Student: The target is a SnoaL-like domain-containing protein from Actinomycetes: MTIKQLTLHAFQEFANGNLEPLRPLLHENFVEHNPNNPSGRDAFIESIAQAPVAAAELTLHRVIADDTHVVVHYLMTTPGTTQSVVDIWRFENHQIVEHWDVVQQL

The starting nanobody, numbered sequentially along its chain, is: QVQLQESGGGLVQSGGSLRLSCAASRNTGSLNFMGWYRQAPGNQRELVASIANGGPTAYVDSVKGRFTISRDIAENTVYLQMNSLNPEDTAVYYCKGRPRFSFPGDDYWGKGTQVTVSS

Backbone model:
């Protein structure tokens, strides 16, 4: 599977309430650049399980990838709030090693 | 094709309760995000409660503590328990379902059920 396909599969499983496919996909020493999220594979998984994104509708707009990065642009909708989100995932050896996001409140 | 149908709306006195149901015509395994929207005359349709696969729920601030969304997967039905209703809750209530992570256009909507709260 390409890194694009790996990323989309992880989003689909997350949307089904299944976070376990993320565990082998994230590198143990995964680095998170959003100060509101922890670095480290297991801490990141625990954090997103409790975050608004875990309950949100995720309306996909585009997915862009090169050899090392996957960018996912989507709307995150919860009651009373809609945000435009860009997630940037960097891969090494088919594992996610870094993440950034950009969020625009709509 | 999945069809959603709301029921349980009606006229109720302020302070009263109603329970809305949203029944799906088929097994909805791919509809892992379900929500209740409402629209009062002259307003935009707003999402007031949602439930995702795995059970997380969310509510708009104006209904927190009064409304409870729940899902019976075996019966393909989503419920909205509405307690302590006030006239500001008067609206047409719509059920929506979709794949939680999907492109635009995969939405399924019910036709709506009227809720009217008299003072």
């Amino acid at each position: 599977m390409t890194i694009k396909q790996l990323t989309l599969h992880a989003f689909q499983e997350f949307a089904n309430g299944n976070l376990e496919p993320l565990r082998p996909l994230l590198h143990e020493n995964f680095v998170e650049h959003n100060p509101n999220n922890p670095s480290g594979r297991d801490a990141f998984i625990e954090s997103i399980a409790q975050a608004p994104v875990a309950a949100a509708e995720l309306t996909l707009h585009r997915v862009i990838a090169d050899d090392t990065h996957v960018v996912v642009h989507y709307l995150m909708t919860t009651p009373g709030t809609t945000q435009s989100v860009v997630d940037i995932w960097r891969f090494e050896n088919h594992q996610i090693v870094e993440h950034w996001d950009v969020v625009q409140q709509l | 094709q999945v069809q959603l149908q709301e029921s349980g709306g009606g006229l109720v006195q302020s302070g009263g309760s109603l329970r809305l149901s949203c029944a799906a015509s088929r097994n909805t395994g791919s509809l892992n995000f379900m929500g209740w929207y409402r629209q009062a005359p002259g307003n935009q349709r707003e999402l007031v409660a949602s439930i995702a696969n795995g059970g997380p729920t969310a509510y708009v601030d104006s209904v927190k503590g009064r409304f409870t969304i729940s899902r019976d997967i075996a019966e393909n039905t989503v419920y909205l328990q509405m307690n302590s209703l006030n006239p500001e809750d008067t609206a047409v209530y719509y059920c929506k379902g979709r794949p939680r992570f999907s492109f635009p256009g995969d939405d399924y909507w019910g036709k709506g059920t009227q809720v009217t709260v008299s003072s």

Structures and binding changes alike come from computational prediction, not from laboratory measurement.

What happens when the binder takes Pro56 to Phe, Phe101 to Ser and Phe103 to Trp?

Tutor: Predicted binding is greatly reduced, so the starting design remains the baseline. In that design, Phe101 of CDR3 nestles among target Leu8, Phe11, Gln12, Leu58 and Leu60, while Pro56 meets target Ala55 and Phe103 meets target Leu60. Serine probably cannot cover Phe101's largely hydrophobic patch, but the candidate has no reliable modelled pose, and any of the edits could contribute.

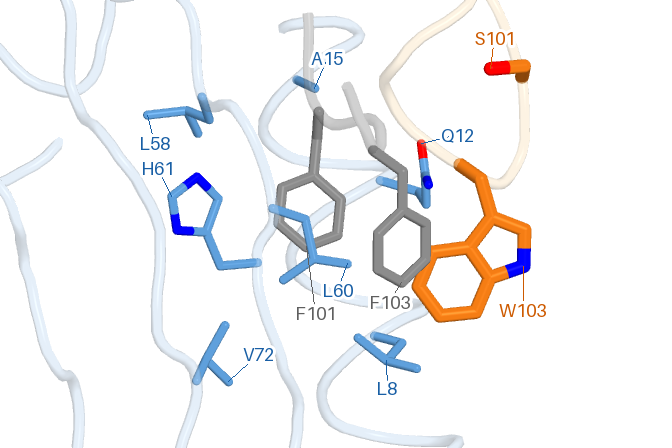
Phe101 to Ser and Phe103 to Trp are laid onto the baseline pose near target Leu8, Leu58 and Leu60, with old side chains gray, new ones orange and target residues blue. In every panel, a dashed line is a polar contact in that particular model; the text follows the consensus of the predictions, so the two can differ.

Student: What about Tyr59 to Lys with Lys96 to Asp?

Tutor: The pair is predicted to impair binding severely. Binder Tyr59 only grazes target Pro79, but Lys96 forms a salt bridge with target Glu57. Aspartate would turn that attraction into repulsion, a plausible cause, though the new complex is too uncertain to inspect.

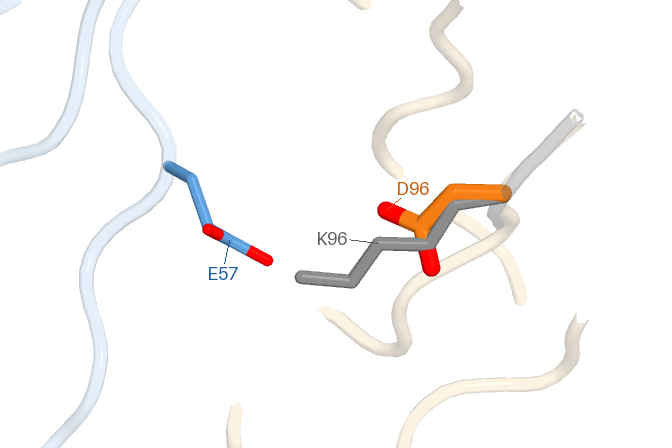
Lys96 to Asp is laid onto the baseline pose beside target Glu57.

Student: And Ser50 to Tyr with Phe101 to Asn?

Tutor: Predicted binding falls sharply, with no dependable placement of the binder. Its small Ser50 lies against target Pro79, where tyrosine may be too bulky. Asparagine at 101 would offer a polar amide to target leucines that previously met an aromatic ring.

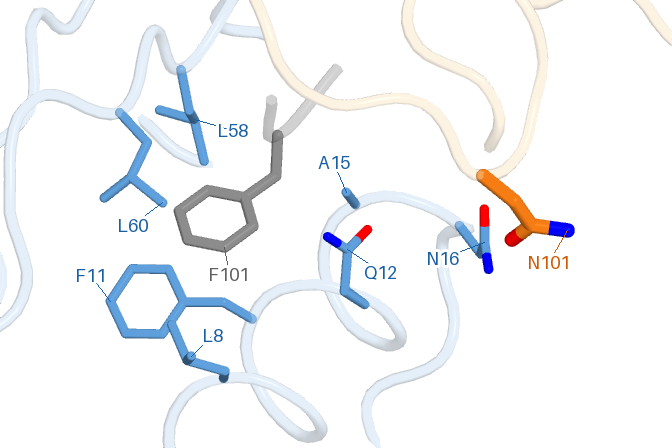
Phe101 to Asn is overlaid on the baseline pose among target Leu8, Phe11, Leu58 and Leu60.

Student: How do Lys96 to Thr and Asp107 to Asn fare?

Tutor: They greatly reduce predicted binding. Binder Asp107 sits near the like charge of target Glu57, so neutralizing it looks helpful, but threonine gives up Lys96's salt bridge to that same glutamate. The lost bridge may matter more, although no trustworthy pose confirms it.

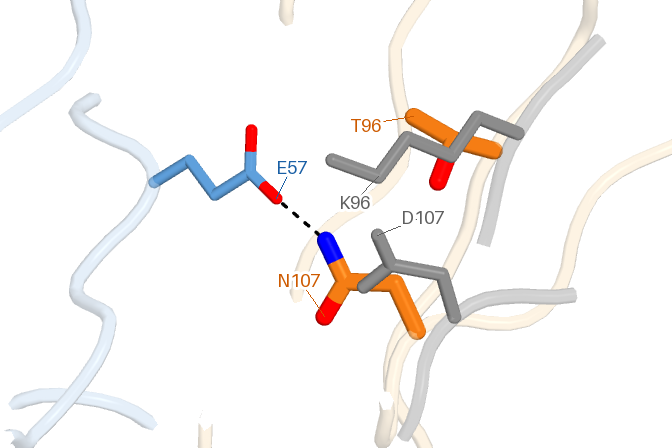
Lys96 to Thr and Asp107 to Asn are shown with target Glu57.

Student: What comes of Phe103 to Leu and Pro104 to Arg?

Tutor: Predicted binding is much reduced. Leu103 keeps the contact with target Leu60 and adds target Phe11 and Gln12. Arg104 trades proline's packing on target Thr59 for a hydrogen bond to the target's His61 backbone. Meanwhile, binder Arg100 loses its bonds to target Phe14 and Ala15, so removing the rigid proline or the aromatic ring may unsettle the loop.

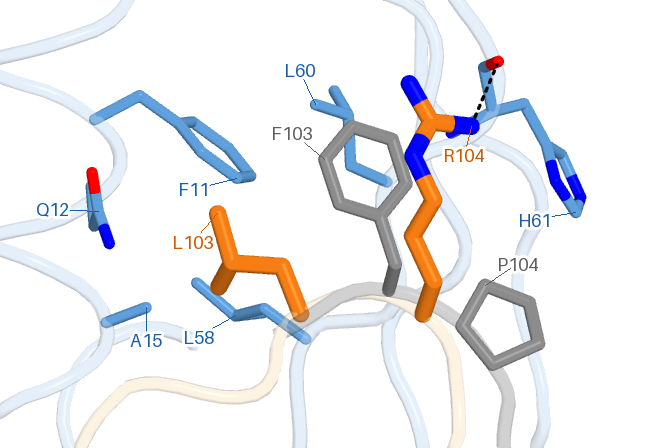
Phe103 to Leu and Pro104 to Arg appear near target Phe11, Leu60 and His61, with the old binder laid onto the new pose.

Student: Suppose the edits are Phe33 to Trp, Arg98 to Asn and Phe101 to Tyr?

Tutor: That candidate is predicted to impair binding heavily, and its pose is unresolved. In the baseline, Phe33 rests on target Ala56 and Glu57, and Arg98 makes a second salt bridge to that glutamate. Asparagine removes the charge, while Tyr101 would bring a hydroxyl to the hydrophobic patch. Either could be costly.

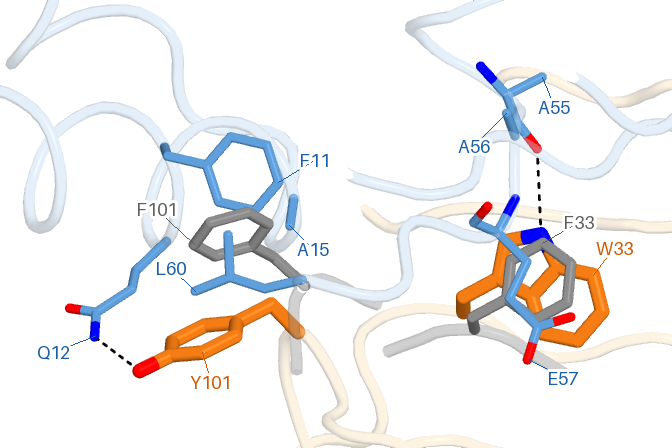
Phe101 to Tyr and Phe33 to Trp are shown with target Phe11, Ala56, Glu57 and Leu60.

Student: What about Ala52 to Val with Arg100 to Ala?

Tutor: Predicted binding is improved, and both edits enter the baseline. Val52 still touches target Ala55, with more hydrophobic bulk. Ala100 gives up arginine's hydrogen bonds to the target backbone around Ala15 and Ala54, yet keeps the main-chain pairing with target Leu58. Binder Asn53 gains a bond to target Ala15, and Arg98 one to target Thr59. Perhaps arginine's bonds poorly repay the cost of confining a flexible, charged group, but neither edit is tested alone.

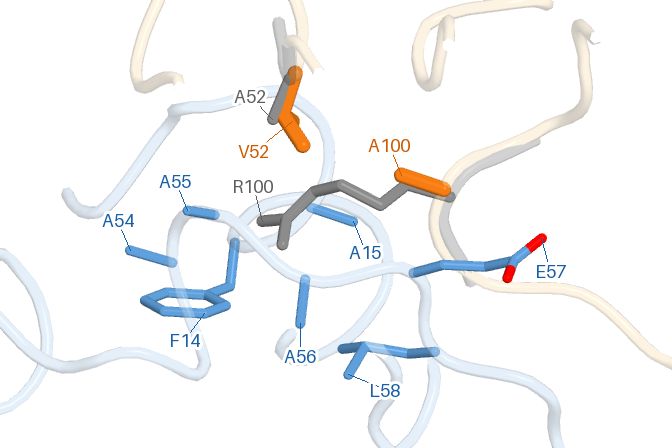
Arg100 to Ala and Ala52 to Val are shown with target Ala15, Ala55 and Leu58.

Student: And Phe33 to Trp with Pro56 to Arg?

Tutor: Predicted binding is reduced, so neither is kept. Arg56 reaches the backbone of target Ala49 and Gln50, but Trp33 touches only target Glu57, and binder Asn32 and Asn53 lose their bonds to target Ala15. The new contacts seem to come at the expense of existing ones.

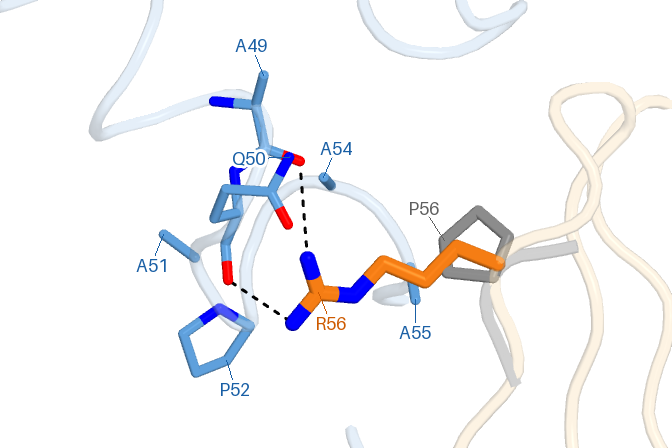
Pro56 to Arg is shown with target Ala49, Gln50, Ala54 and Ala55.

Student: How do Phe33 to Trp, Gly54 to Asn and Tyr59 to Leu fare?

Tutor: They are predicted to improve binding, and all are carried forward. Trp33 keeps phenylalanine's packing on target Ala56 and Glu57 and adds a hydrogen bond to the target's Ala55 backbone, which an indole NH can donate. Binder Ser50 now bonds there too. Asn54 has no consistent target contact, and Leu59, like tyrosine, merely brushes target Pro79. Tryptophan is thus the likeliest contributor, which casts suspicion on Arg56 in the previous candidate.

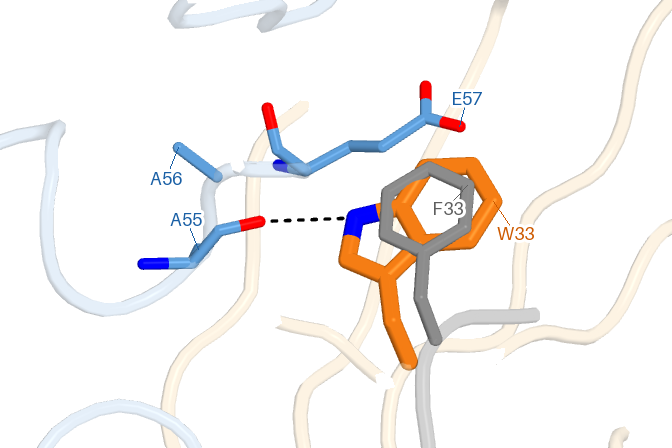
Phe33 to Trp is shown beside target Ala55, Ala56 and Glu57.

Student: What follows from Asn32 to Gly, Trp33 to His and Val52 to Met?

Tutor: A large drop in predicted binding, with no credible pose. Binder Asn32 hydrogen-bonds to target Ala15 and Asn16, and glycine has no side chain to offer them. Histidine provides less packing surface than tryptophan, and methionine may be too long for valine's place against target Ala55.

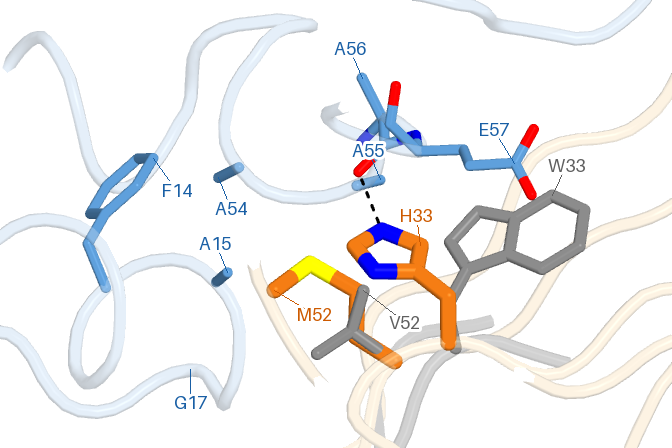
Val52 to Met and Trp33 to His appear with target Ala55, Ala56 and Glu57.

Student: What about Asn32 to Gln, Ser50 to Ile and Arg98 to Ile?

Tutor: Predicted binding is strongly reduced. The geometry is uncertain, but isoleucine side chains can reproduce neither Ser50's bond to target Ala55 nor Arg98's polar links to target Glu57, Leu58 and Thr59. Glutamine keeps Asn32's amide but may hold it too far out.

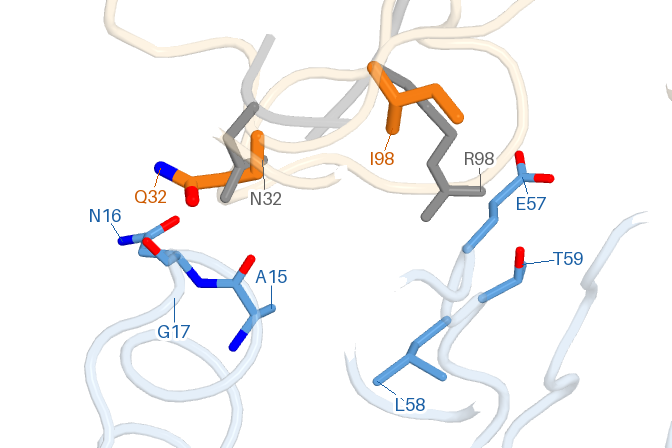
Arg98 to Ile and Asn32 to Gln are laid onto the baseline pose near target Ala15, Asn16, Glu57 and Thr59.

Student: And Asn53 to Leu with Ala100 to Ile?

Tutor: These are predicted to impair binding greatly, leaving no clear docking arrangement. Leucine's side chain cannot replace Asn53's bond to the backbone of target Asn16. Isoleucine branches close to the main chain and may crowd target Ala15, where Ala100 fits and the flexible arginine also found room.

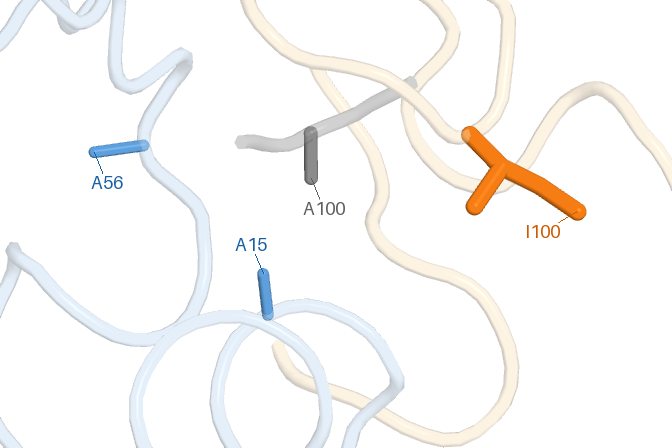
Ala100 to Ile is overlaid on the baseline pose beside target Ala15 and Ala56.

Student: What do Arg98 to His and Ser102 to His do?

Tutor: They reduce predicted binding by a wide margin. His98 still hydrogen-bonds to target Glu57 but lacks the salt bridge and the bonds to target Leu58 and Thr59. His102 keeps the main-chain pairing with target Leu60, but both it and binder Ala100 lose theirs with target Leu58. CDR3 appears to peel partly off the target's strand.

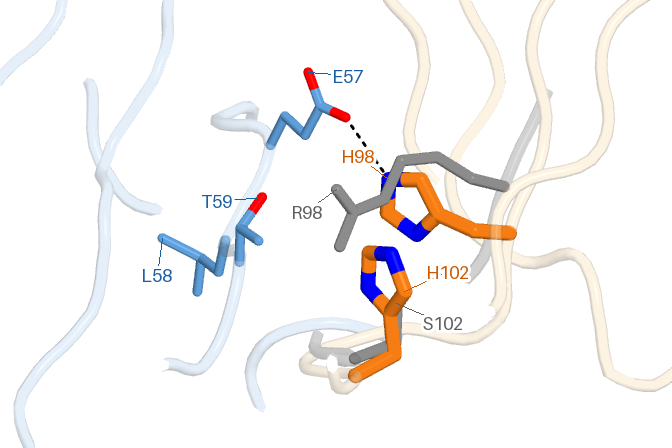
Ser102 to His and Arg98 to His are shown along target Glu57, Leu58 and Thr59.

Student: How about Pro56 to Leu, Leu59 to Phe and Phe101 to Trp?

Tutor: Predicted binding is far weaker. Binder positions 56 and 59 keep their contacts, but Trp101 touches only target Leu8 and Gln12, losing target Phe11, Leu58 and Leu60. The larger ring probably cannot settle into the patch. Binder Trp33 and Ser50 also lose their bonds to target Ala55.

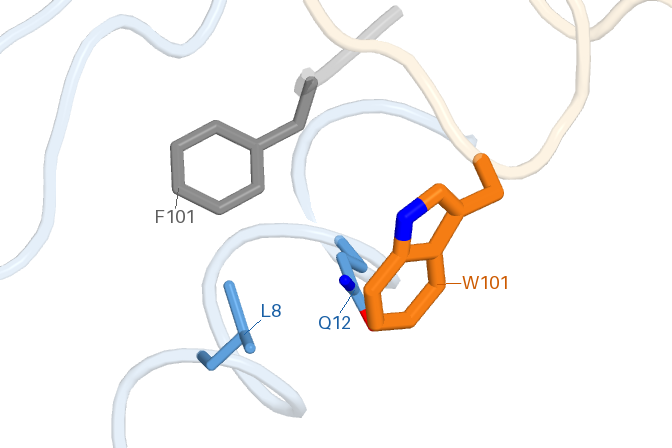
Phe101 to Trp appears with target Leu8 and Gln12, with the old binder laid onto the new pose.

Student: And Ser102 to Ala with Phe103 to Tyr?

Tutor: Predicted binding is improved, and this candidate becomes the baseline. Ala102 preserves the main-chain bonds to target Leu58 and Leu60, which need no serine hydroxyl, and Tyr103 rests on target Leu60 as phenylalanine does. The contacts are essentially the same and do not explain the gain.

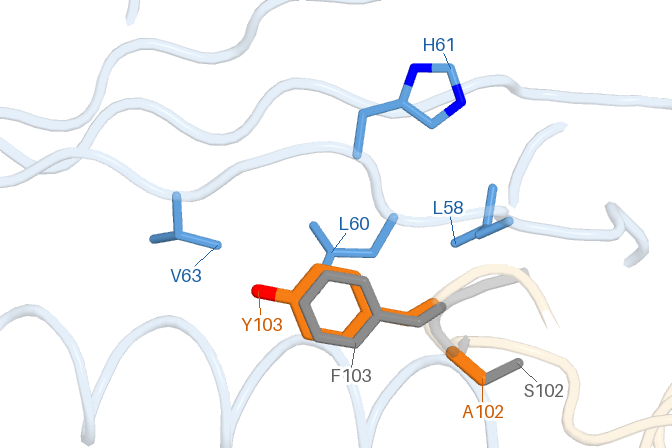
Ser102 to Ala and Phe103 to Tyr are shown with target Leu58, Leu60, His61 and Val63.

Student: What happens with Trp33 to Met, Pro56 to Glu and Tyr103 to Pro?

Tutor: Predicted binding drops steeply, and the binder cannot be placed reliably. Methionine lacks tryptophan's hydrogen-bond donor for target Ala55, and glutamate would put a charge against target Ala54 and Ala55. Proline removes the ring lying on target Leu60 and may distort the neighboring backbone pairing.

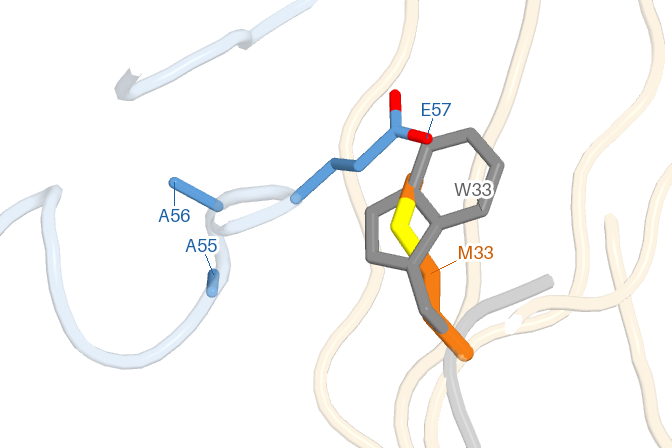
Trp33 to Met is shown with target Ala55, Ala56 and Glu57.

Student: What about Pro56 to Asp, Ala58 to Gly and Ala100 to Asn?

Tutor: This set is predicted to impair binding severely. Asp56 hardly reaches target Ala54 and Ala55, and Gly58 largely gives up alanine's contact with target Pro79. Asn100 adds contacts, including a bond to the target's Ala56 backbone, but binder Ala102 loses its pairing with target Leu58. The additions apparently cannot offset those losses.

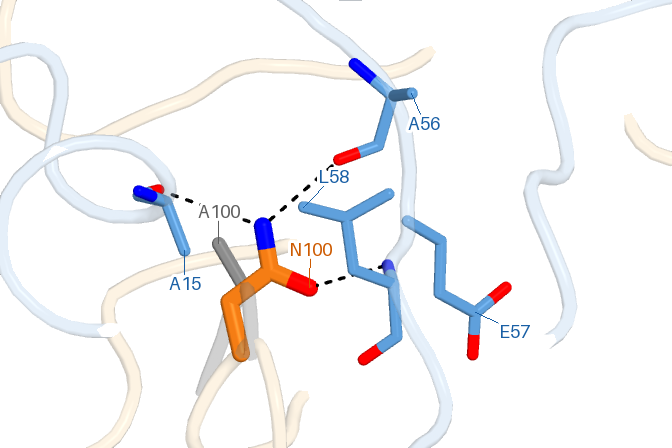
Ala100 to Asn is shown among target Ala15, Ala56, Glu57 and Leu58.

Student: And Val52 to Ala, Leu59 to Tyr and Tyr103 to Phe?

Tutor: Predicted binding is greatly reduced, with no convincing pose, so the baseline stands. Each edit restores a starting residue, which suggests that at least one of Val52, Leu59 and Tyr103 matters in this setting. Their modest contacts, with target Ala55, Pro79 and Leu60 respectively, do not account for so large a loss.

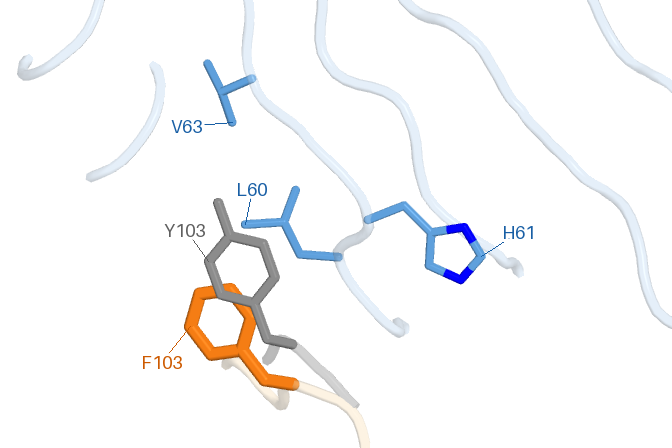
Tyr103 to Phe is shown beside target Leu60, His61 and Val63.

Student: Which design is best overall?

Tutor: The one carrying Phe33 to Trp, Ala52 to Val, Gly54 to Asn, Tyr59 to Leu, Arg100 to Ala, Ser102 to Ala and Phe103 to Tyr. Its predicted binding is greatly improved over the start, and its interface is modelled with confidence.

Its sequence is: QVQLQESGGGLVQSGGSLRLSCAASRNTGSLNWMGWYRQAPGNQRELVASIVNNGPTALVDSVKGRFTISRDIAENTVYLQMNSLNPEDTAVYYCKGRPAFAYPGDDYWGKGTQVTVSS

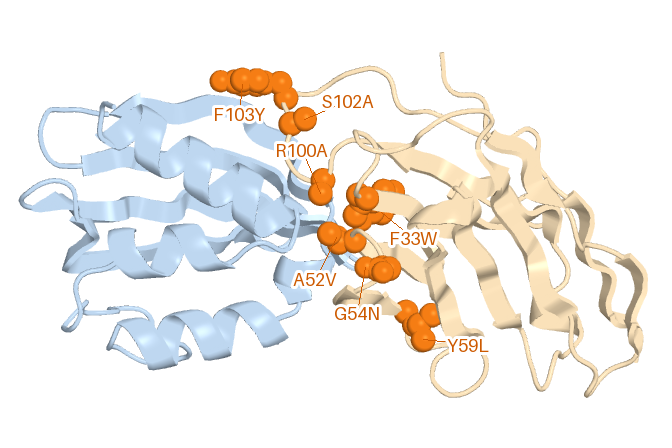
The whole final complex shows the target in pale blue and the binder in pale orange, with side chains that differ from the start as orange spheres.

Student: So what does this target want from a binder?

Tutor: The predictions favor a CDR3 whose backbone pairs with the target strand at Leu58 and Leu60, with small alanines at binder positions 100 and 102. Phe101 covers the hydrophobic patch, Tyr103 and Pro104 lie along the strand, and positively charged Lys96 and Arg98 engage target Glu57.

Around that core, they favor hydrogen bonds from binder Asn32 and Asn53 to the target's Ala15 and Asn16 region, and from Trp33 and Ser50 to the target's Ala55 backbone. Compact nonpolar residues suit binder positions 52, 56 and 58, while framework Leu47 and Val60 rest on target Pro79.

Because the edits come in groups, individual preferences remain inferences. Still, the predictions argue against removing either positive charge, replacing Phe101 with something polar or larger, putting charge or bulk at binder position 56, or adding contacts at the cost of the backbone pairing.